Mutations in a nanobody designed against a HipA-like protein

The target was the HipA-like protein of Saprospira grandis, or possibly one domain of it: MRKATVLFKGEEAADIWQEKDGSFGFRYRDAWFADPLRPSIIFRMPKSQQEYRSEHLFAYFFSILPEGGFRKRLCRDLKIDEDDDFGLLLRLAVEDATGAITLKDVEDV

The starting nanobody, numbered sequentially along its chain, was: EVQLVESGGGLVQAGESLRLSCAASGSSSSFGNAGWYRQPPGKQREGVAAIFLPVLIMYAESVKGRFAISKANAKNTVYLQMNSLRPEDTAVYYCKVVADGRSYWGQGTQVTVSS

The predicted pose of the binder on its target:
């Protein structure tokens, strides 16, 4: 299982991970979820639900990855499987349009 | 939603320069990755230059050293400076931005380079 911490403006807000079967999870941390003053950090995954599951990398995170010829070349240079969306995500420094969301690599649990 | 308008295309002679602009409207806080793509006559669309936040800039090998991409965040505008243009740079150029999990494309601007 590969896992990263999702930071919002430097604060730990959620976790994102890939299961052994290749499926994905996203879960707001308990303190963030319980605090009504803390925002939903991703528009399409609001705090109306604490945990999200998907067969594919969630659209927000997929959309910030390189694509096409750029992706092919980058994955060759980094020696990452072109189809390994999560591996590529963890290797790149990731920032949303506002610069508020970042990822930090975590334990190999 | 986001709408993109490209400008700055046209007809030029080989060796000349053009600067493309892509102005975004709708939501200024949503822009992340941005890039320029082109579709040469009779060919598939190909990547020209892209900014992948926070600091990764990539160019097609054929334009490296001649083209420069930049972004003016305060104006929600992405630029492509195209120097030393060649006839093979002739294409419809499209800008692309990514906002909140979605890709948005401009309408395209024609660049024609005559020898």
């Amino acid at each position: 299982m590969r896992k990263a911490t999702v930071l919002f403006k430097g604060e730990e807000a959620a976790d994102i991970w890939q299961e052994k079967d290749g499926s994905f999870g996203f879960r707001y941390r308990d303190a963030w979820f319980a605090d009504p003053l803390r925002p939903s950090i991703i528009f399409r995954m609001p705090k109306s639900q604490q945990e999200y599951r998907s067969e594919h990398l969630f659209a927000y995170f997929f959309s910030i990855l390189p694509e096409g010829g750029f992706r092919k070349r980058l994955c060759r240079d980094l020696k990452i499987d072109e189809d390994d969306d999560f591996g590529l995500l963890l290797r790149l420094a990731v920032e949303d349009a506002t610069g508020a969301i970042t990822l930090k690599d975590v334990e190999d649990v | 939603e986001v709408q993109l308008v490209e400008s700055g295309g046209g007809l030029v002679q080989a060796g000349e320069s053009l600067r493309l602009s892509c102005a975004a409207s709708g939501s200024s806080s949503s822009f992340g990755n941005a890039g320029w793509y082109r579709q040469p006559p009779g060919k598939q669309r190909e990547g020209v230059a892209a900014i992948f936040l926070p600091v990764l800039i990539m160019y097609a090998e054929s334009v490296k050293g001649r083209f420069a991409i930049s972004k003016a965040n305060a104006k929600n505008t992405v630029y492509l400076q195209m120097n030393s243009l060649r006839p093979e740079d002739t294409a419809v150029y499209y800008c692309k931005v990514v906002a909140d999990g979605r890709s948005y494309w401009g309408q395209g601007t024609q660049v024609t380079v005559s020898s």

All structures and outcomes here are computed predictions, and none has been tested by experiment.

The first round made p.Gly32Thr + p.Val55Tyr, and the design scored level with the starting nanobody, which remained the running best. Neither original residue had held a steady contact. Thr32 in CDR1 now lay against the target's Ile64, while Tyr55 in CDR2 only grazed the target's Asp96. The added contact brought no net gain.

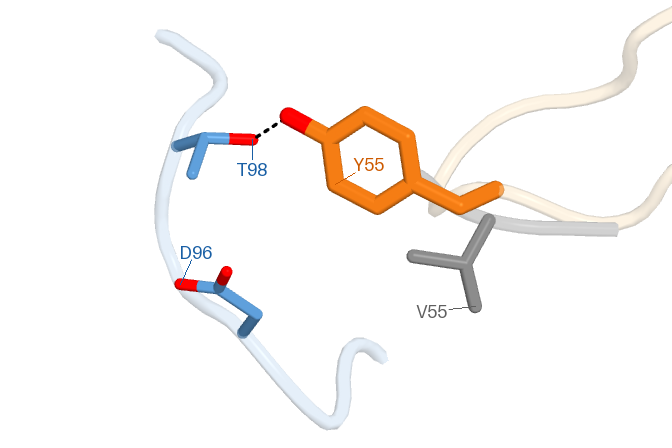
Binder mutation p.Val55Tyr near target Asp96 and Thr98, with the old side chain gray, the new one orange and target residues blue. The close-ups each come from a single predicted structure, whose polar contacts are dashed; some don't hold up in repeat predictions, and the text doesn't count them.

In round two, p.Leu56Ala in CDR2 was predicted to destabilize the complex severely and was discarded. Leu56 had rested against Leu74 in a target helix, and with alanine there the nanobody could no longer be placed reliably. A methyl group probably could not fill the space of a branched hydrophobic side chain.

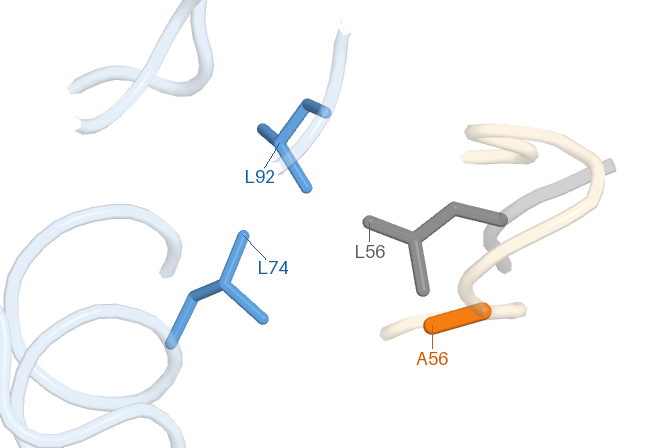
Binder mutation p.Leu56Ala beside target Leu74 and Leu92.

Round three introduced p.Ala99His in CDR3, which left the modelled interface about as good as before and was not kept. Neither alanine nor histidine engaged the target consistently. The neighboring Asp100 gained a salt bridge to the target's Arg44, without evident benefit.

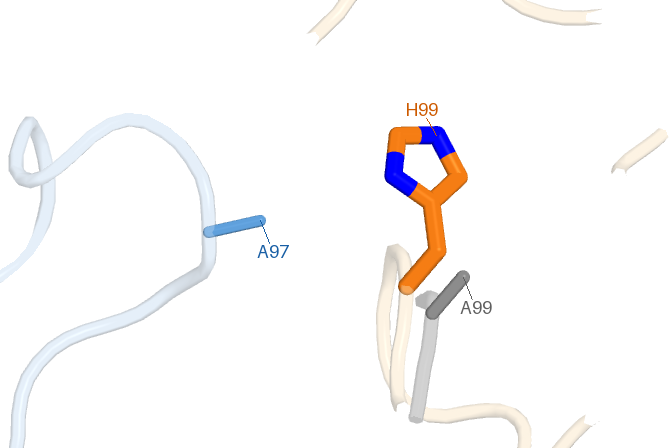
Binder mutation p.Ala99His near target Ala97.

With p.Leu53Met + p.Val55Tyr in round four, the design was neither a better nor a poorer predicted binder, and the running best stood. Leu53 in CDR2 had skimmed target residues Val94 to Asp96, whereas methionine found no lasting partner. Tyr55 merely brushed the target's Leu92. Both larger side chains apparently stayed too loosely engaged to matter.

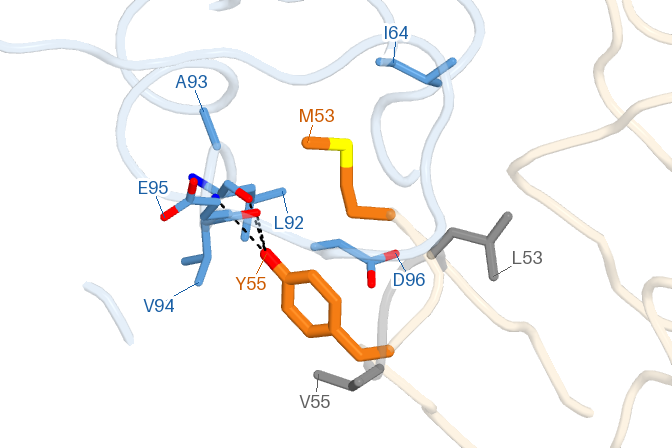
Binder mutations p.Leu53Met + p.Val55Tyr with target Ile64 and Leu92 through Asp96.

Round five combined p.Asn33Arg + p.Met58Phe + p.Tyr59Ala and scored far below the running best, so it was dropped. Asn33 in CDR1 had lain against the target's Ile64 and hydrogen bonded to its backbone. In CDR2, Met58 had fitted against the target's Phe70, Arg73 and Leu74, and the backbone of Tyr59 had hydrogen bonded to Arg73. The variant's position was uncertain. A long cation or a rigid ring might have fitted poorly, but no single mutation could be blamed.

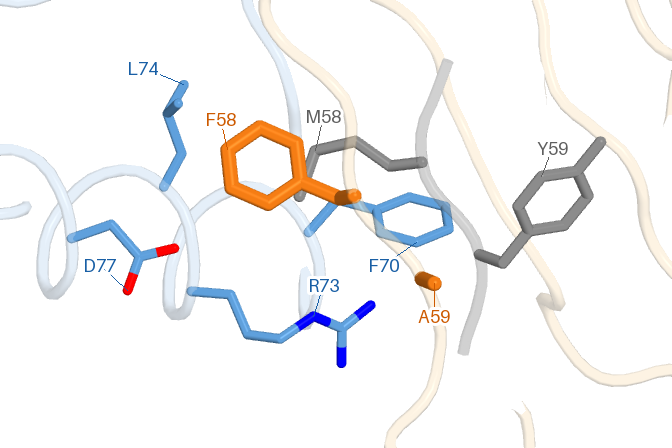
Binder mutations p.Met58Phe + p.Tyr59Ala near target Phe70, Arg73, Leu74 and Asp77.

The sixth round's p.Lys96Trp in CDR3 made the nanobody much less likely to bind, by the model, and was rejected. Lys96 had formed a salt bridge with Glu67 in a target loop, and no dependable arrangement emerged without it. Tryptophan removed the complementary charge and added a bulky ring, either of which could have caused the decline.

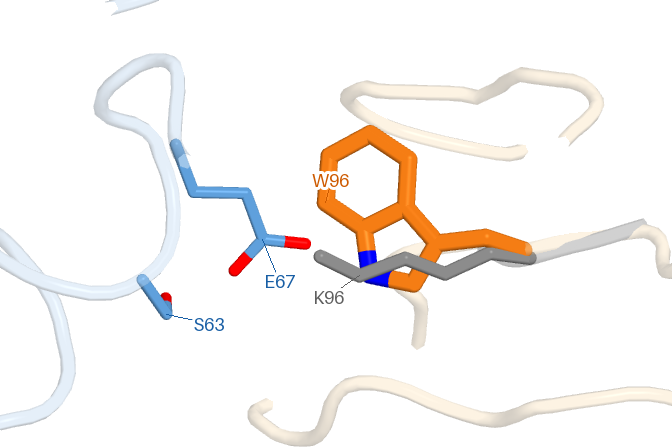
Binder mutation p.Lys96Trp near target Ser63 and Glu67, with the variant laid onto the earlier design's pose.

Round seven placed p.Ser30Arg + p.Phe31Val in CDR1, with no appreciable change in predicted binding, and neither was retained. Both positions only glanced off the target's Ala97, before and after. Elsewhere, Lys96 settled against the target's Glu67 and Asp100 left its Phe43. Tolerance of such different side chains suggested that positions 30 and 31 lay at the margin of the interface.

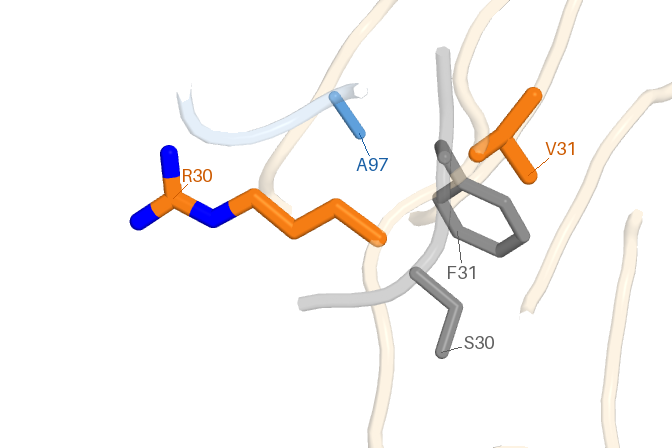
Binder mutations p.Ser30Arg + p.Phe31Val near target Ala97.

In round eight, p.Ser29Gly + p.Ser30Pro + p.Pro54Gly scored on a par with the running best and went no further. Position 29 stayed clear of the target, and Pro30 lost serine's faint contact with Ala97. In CDR2, position 54 traded a light touch on target Ala93 to Glu95 for one on Thr98. Perhaps because glycine loosened the loop, Leu53 reached the target's Ile64 and Leu92, and Val55 its Ala97, although Asp100 lost Phe43.

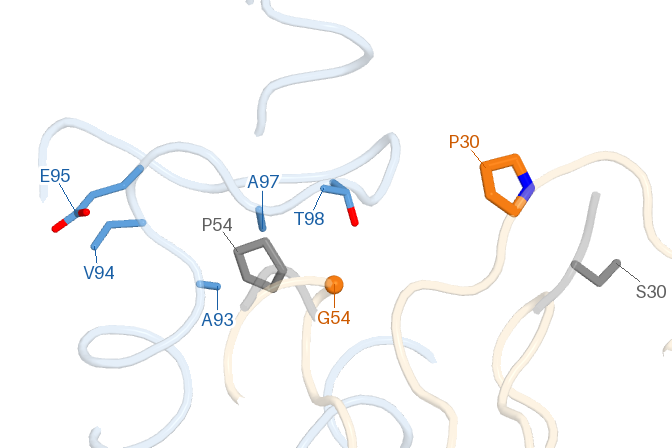
Binder mutations p.Pro54Gly + p.Ser30Pro with target Ala93, Val94, Glu95, Ala97 and Thr98.

Round nine paired p.Ser29Gly + p.Pro54Arg, which was predicted to leave the stability of the complex essentially unchanged, and the running best stayed. Gly29 made no steady contact, while Arg54 leaned on the target's Asp96. Leu53 again reached Ile64 and Leu92, and Asn33 gained a hydrogen bond to the target's Ser63 backbone. The contacts did not explain why these additions brought no advantage.

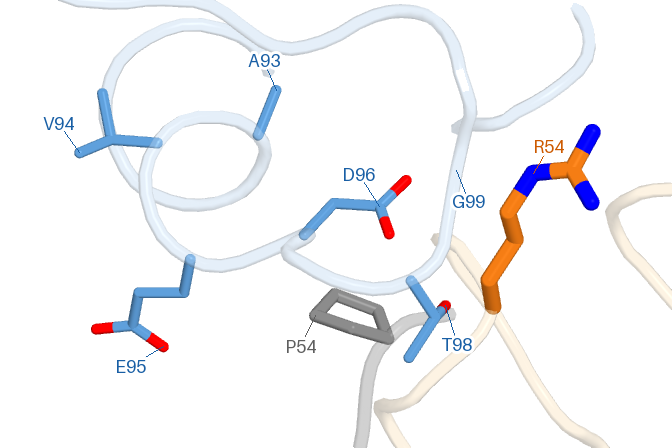
Binder mutation p.Pro54Arg beside target Ala93 through Asp96, Thr98 and Gly99.

After p.Phe31Tyr + p.Gly32Glu + p.Gly101Phe in round ten, the modelled interface deteriorated sharply, and the set was abandoned. Phe31 had grazed the target's Ala97, Gly32 had lacked a steady partner, and Gly101 in CDR3 had just reached the helical target residues Ala59, Tyr60 and Ser63. The variant had no trustworthy placement. Replacing glycines with a carboxylate and a large ring may have crowded the interface, though the effects were not separable.

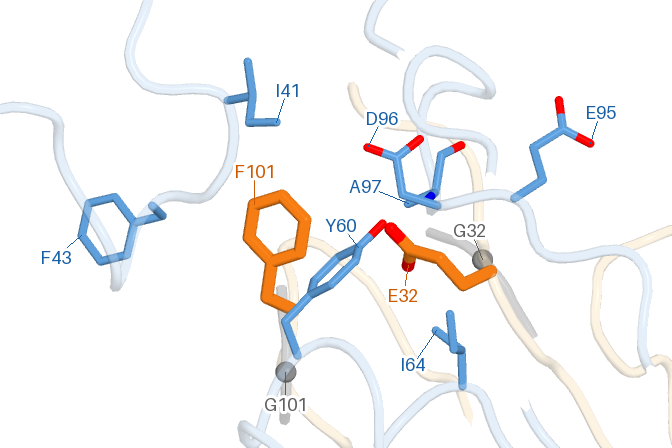
Binder mutations p.Gly101Phe + p.Gly32Glu, laid onto the earlier design's pose, near target residues including Phe43, Tyr60 and Ile64.

Round eleven tested p.Asn33Leu + p.Pro54Leu, giving a poorer predicted binder that was set aside. How it sat on the target was unclear. Leucine resembles asparagine in size but cannot reproduce its side-chain hydrogen bonding, here to the target's Ile64 backbone. Since the lightly engaged position 54 had tolerated glycine and arginine, position 33 was the likelier cause.

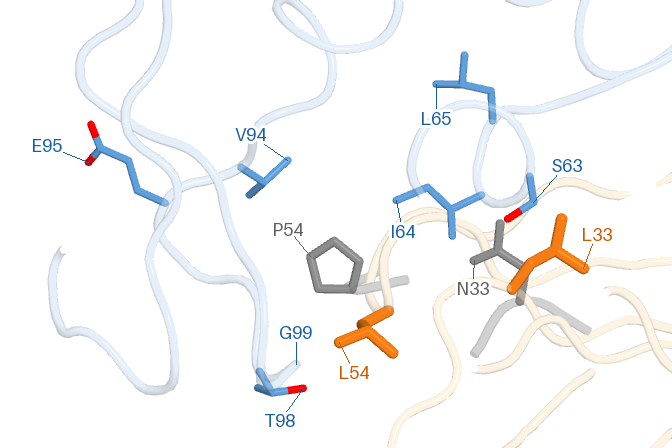
Binder mutations p.Pro54Leu + p.Asn33Leu with target residues including Ser63, Ile64, Val94 and Glu95.

Round twelve brought together p.Gly32Thr + p.Leu53Met + p.Arg102Phe, which scored above the running best and replaced it. Thr32 met the target's Ile64, and Met53 now nestled against Ile64, Leu92 and Ala93. In CDR3, Arg102 had pressed against the like-charged target Arg44, whereas the neutral ring of Phe102 contacted both Arg44 and Phe43. Asn33 added a hydrogen bond to the Ser63 backbone, and Asp100 lost Phe43. Better hydrophobic packing and relief of repulsion were both plausible contributors.

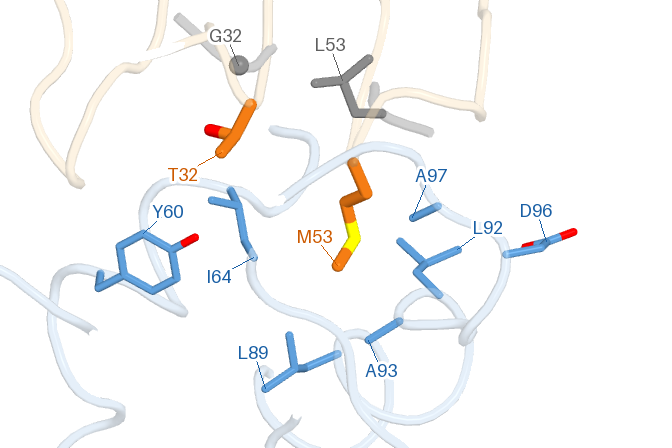
Binder mutations p.Leu53Met + p.Gly32Thr with target residues including Tyr60, Ile64, Leu92 and Ala93.

In round thirteen, the reversion p.Phe102Arg was predicted to destabilize the complex, so phenylalanine stayed. Arginine gave up the contact with the target's Phe43 and returned a positive charge to the vicinity of Arg44, while Val55 picked up the target's Asp96. This single change indicated that Phe102 was helping in this design, perhaps through its aromatic contact.

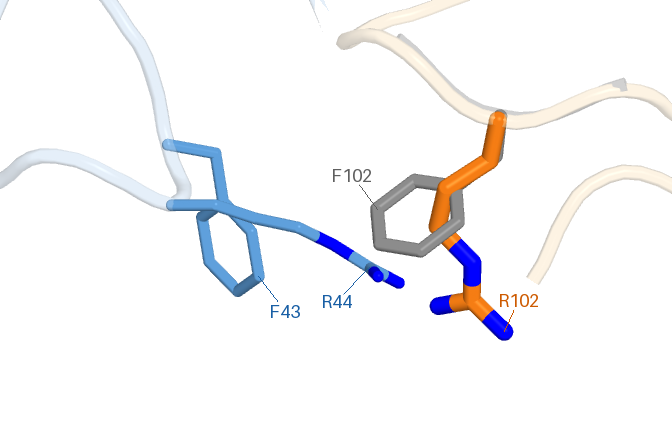
Binder mutation p.Phe102Arg beside target Phe43 and Arg44.

With p.Pro54Ala + p.Gly101Ala in round fourteen, the modelled interface improved, and both mutations entered the running best. Ala54, like proline, only skimmed the target's Thr98 and Gly99. Ala101 sat against the target's Ala59, which glycine had scarcely reached, suggesting that a methyl group filled a small gap. Val55 also gained Thr98, and Asp100 regained Phe43. Neither mutation was tested alone, so the credit remained shared.

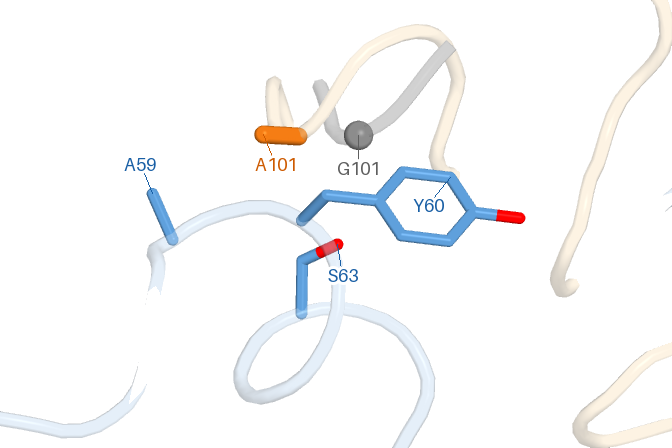
Binder mutation p.Gly101Ala beside target Ala59, Tyr60 and Ser63.

Round fifteen's p.Asn33Gln left the nanobody less likely to bind, by the model, and was not adopted. Asparagine had hydrogen bonded to the target backbone at Ser63 and Ile64. Glutamine bonded at Ser63 and Leu65 and no longer lay against Ile64. The framework residue Tyr37 lost a hydrogen bond to the target's Glu67, Met53 lost Leu92, and Asp100 lost Phe43. One extra methylene seemed enough to disturb the surrounding fit.

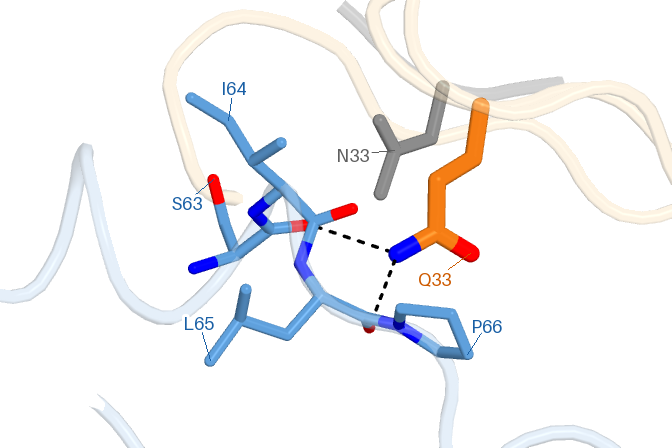
Binder mutation p.Asn33Gln with target Ser63, Ile64, Leu65 and Pro66.

In round sixteen, p.Asn33Gln + p.Tyr59Phe + p.Asp100Pro yielded a much poorer predicted binder, which was also discarded. Gln33 kept the bonds to Ser63 and Ile64 but again lacked the close fit against Ile64. Phe59 preserved the backbone bond to Arg73. Position 100 moved from the target's Phe43 to its Tyr60 and Ile101, Thr32 exchanged packing on Tyr60 for a hydrogen bond, and Ala101 and Phe102 lost Ala59 and Arg44, respectively. Proline may have reshaped CDR3, compounding the cost of glutamine.

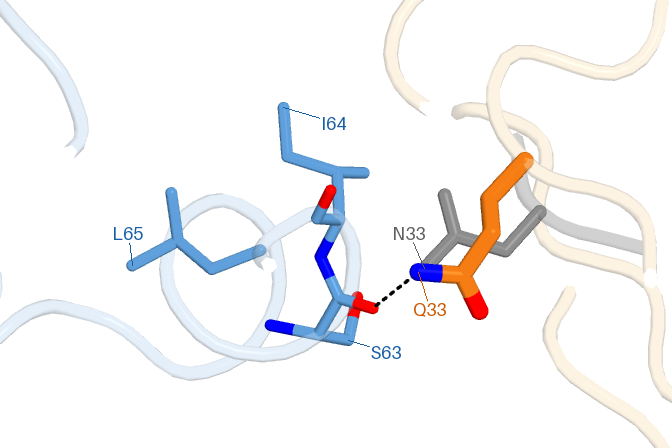
Binder mutation p.Asn33Gln with target Ser63, Ile64 and Leu65.

Round seventeen revisited p.Phe102Arg, which this time scored about even with the running best and did not replace it. Phenylalanine had by now been touching only the target's Arg44, and arginine substituted a nearby like charge. Repulsion alone therefore seemed a weak explanation for round thirteen. The ring may have mattered mainly while it also reached Phe43.

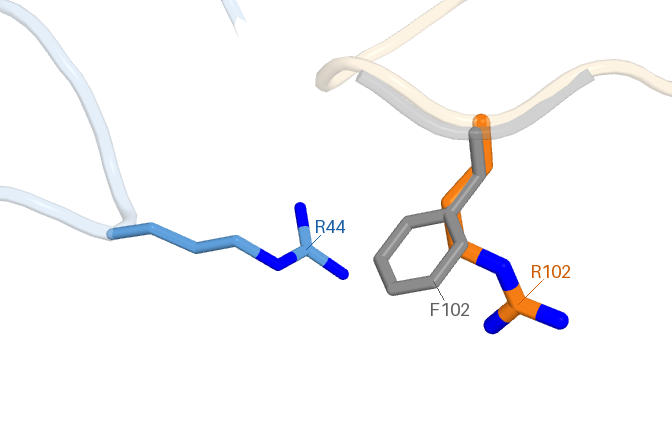
Binder mutation p.Phe102Arg near target Arg44.

Round eighteen applied p.Tyr59Gly + p.Asp100Asn, which was predicted to destabilize the complex greatly and was rejected. Gly59 lost the backbone hydrogen bond to the target's Arg73, keeping only faint contact with it and Phe70, and Asn100 disengaged from Phe43. CDR2 shifted: Met53 and Ala54 met the target's Ala97, Val55 moved from Thr98 to Leu92, and Leu56 lost Leu92. Thr32 also left Tyr60. Tyrosine may have steadied the backbone that bonded to Arg73, although the accompanying charge removal left this uncertain.

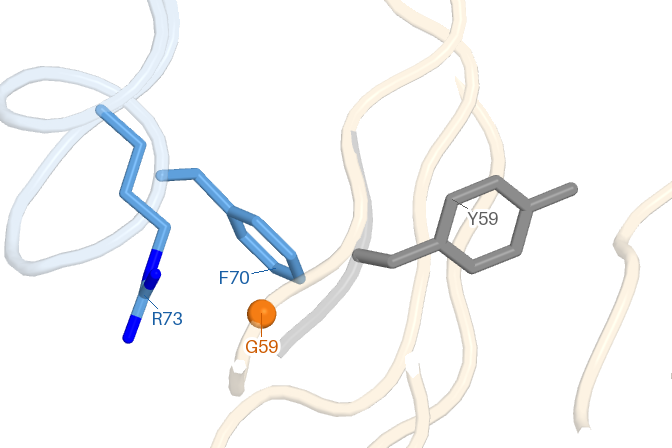
Binder mutation p.Tyr59Gly near target Phe70 and Arg73, with the old binder laid onto the new pose.

In round nineteen, p.Val55Tyr produced a better predicted binder and became the running best. Valine had rested on Ala97 and Thr98 in a target loop. Tyrosine lay against Glu95 and Ala97 and hydrogen bonded to the backbone of Leu92, while Asp100 lost Phe43. Tyrosine had made only glancing contacts in rounds one and four, so the intervening mutations had probably positioned CDR2 to use both its ring and its hydroxyl.

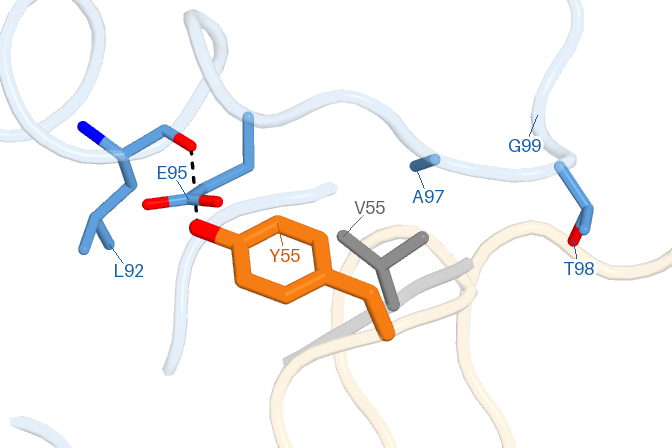
Binder mutation p.Val55Tyr with target Leu92, Glu95, Ala97, Thr98 and Gly99.

The overall best carried p.Gly32Thr + p.Leu53Met + p.Pro54Ala + p.Val55Tyr + p.Gly101Ala + p.Arg102Phe. It scored far above the starting nanobody, and its interface was predicted with confidence.

Its sequence was: EVQLVESGGGLVQAGESLRLSCAASGSSSSFTNAGWYRQPPGKQREGVAAIFMAYLIMYAESVKGRFAISKANAKNTVYLQMNSLRPEDTAVYYCKVVADAFSYWGQGTQVTVSS

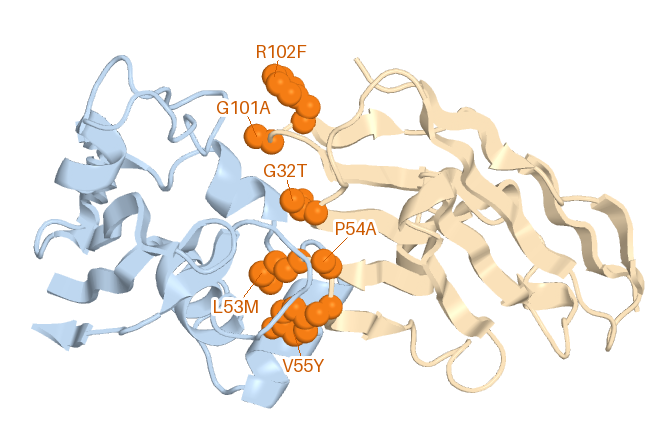
The whole final complex, with the target pale blue, the binder pale orange and side chains that differ from the start as orange spheres.

The predictions favored a binder that covered the target's hydrophobic patches. The binder's Tyr37, Ala50, Phe52 and Met58 gathered around target Phe70, with Phe52 also on Pro66 and Met58 on Leu74. Met53 joined target Ile64, Leu92 and Ala93, while Leu56, by then against Leu92, supplied bulk that alanine lacked. Compact side chains suited the helical surface from Ala59 to Ile64, which received the binder's Thr32, Val98 and Ala101.

Among polar contacts, the predictions favored the short amide of binder Asn33 against the backbone of Ser63 and Ile64, and Lys96 with Tyr37 at target Glu67. Target Arg73 paired with the Tyr59 backbone and framework Glu61. Tyrosine at binder position 55 helped once it could reach the Leu92 backbone, and phenylalanine at 102 helped only in some settings. The changes to avoid were shortening Leu56, lengthening Asn33 and replacing Lys96 with a bulky neutral residue. Combinations that removed Tyr59 and Asp100, or put large side chains at positions 32 and 101, were also disfavored, while the substitutions tried at 29, 30 and 99 offered no predicted gain.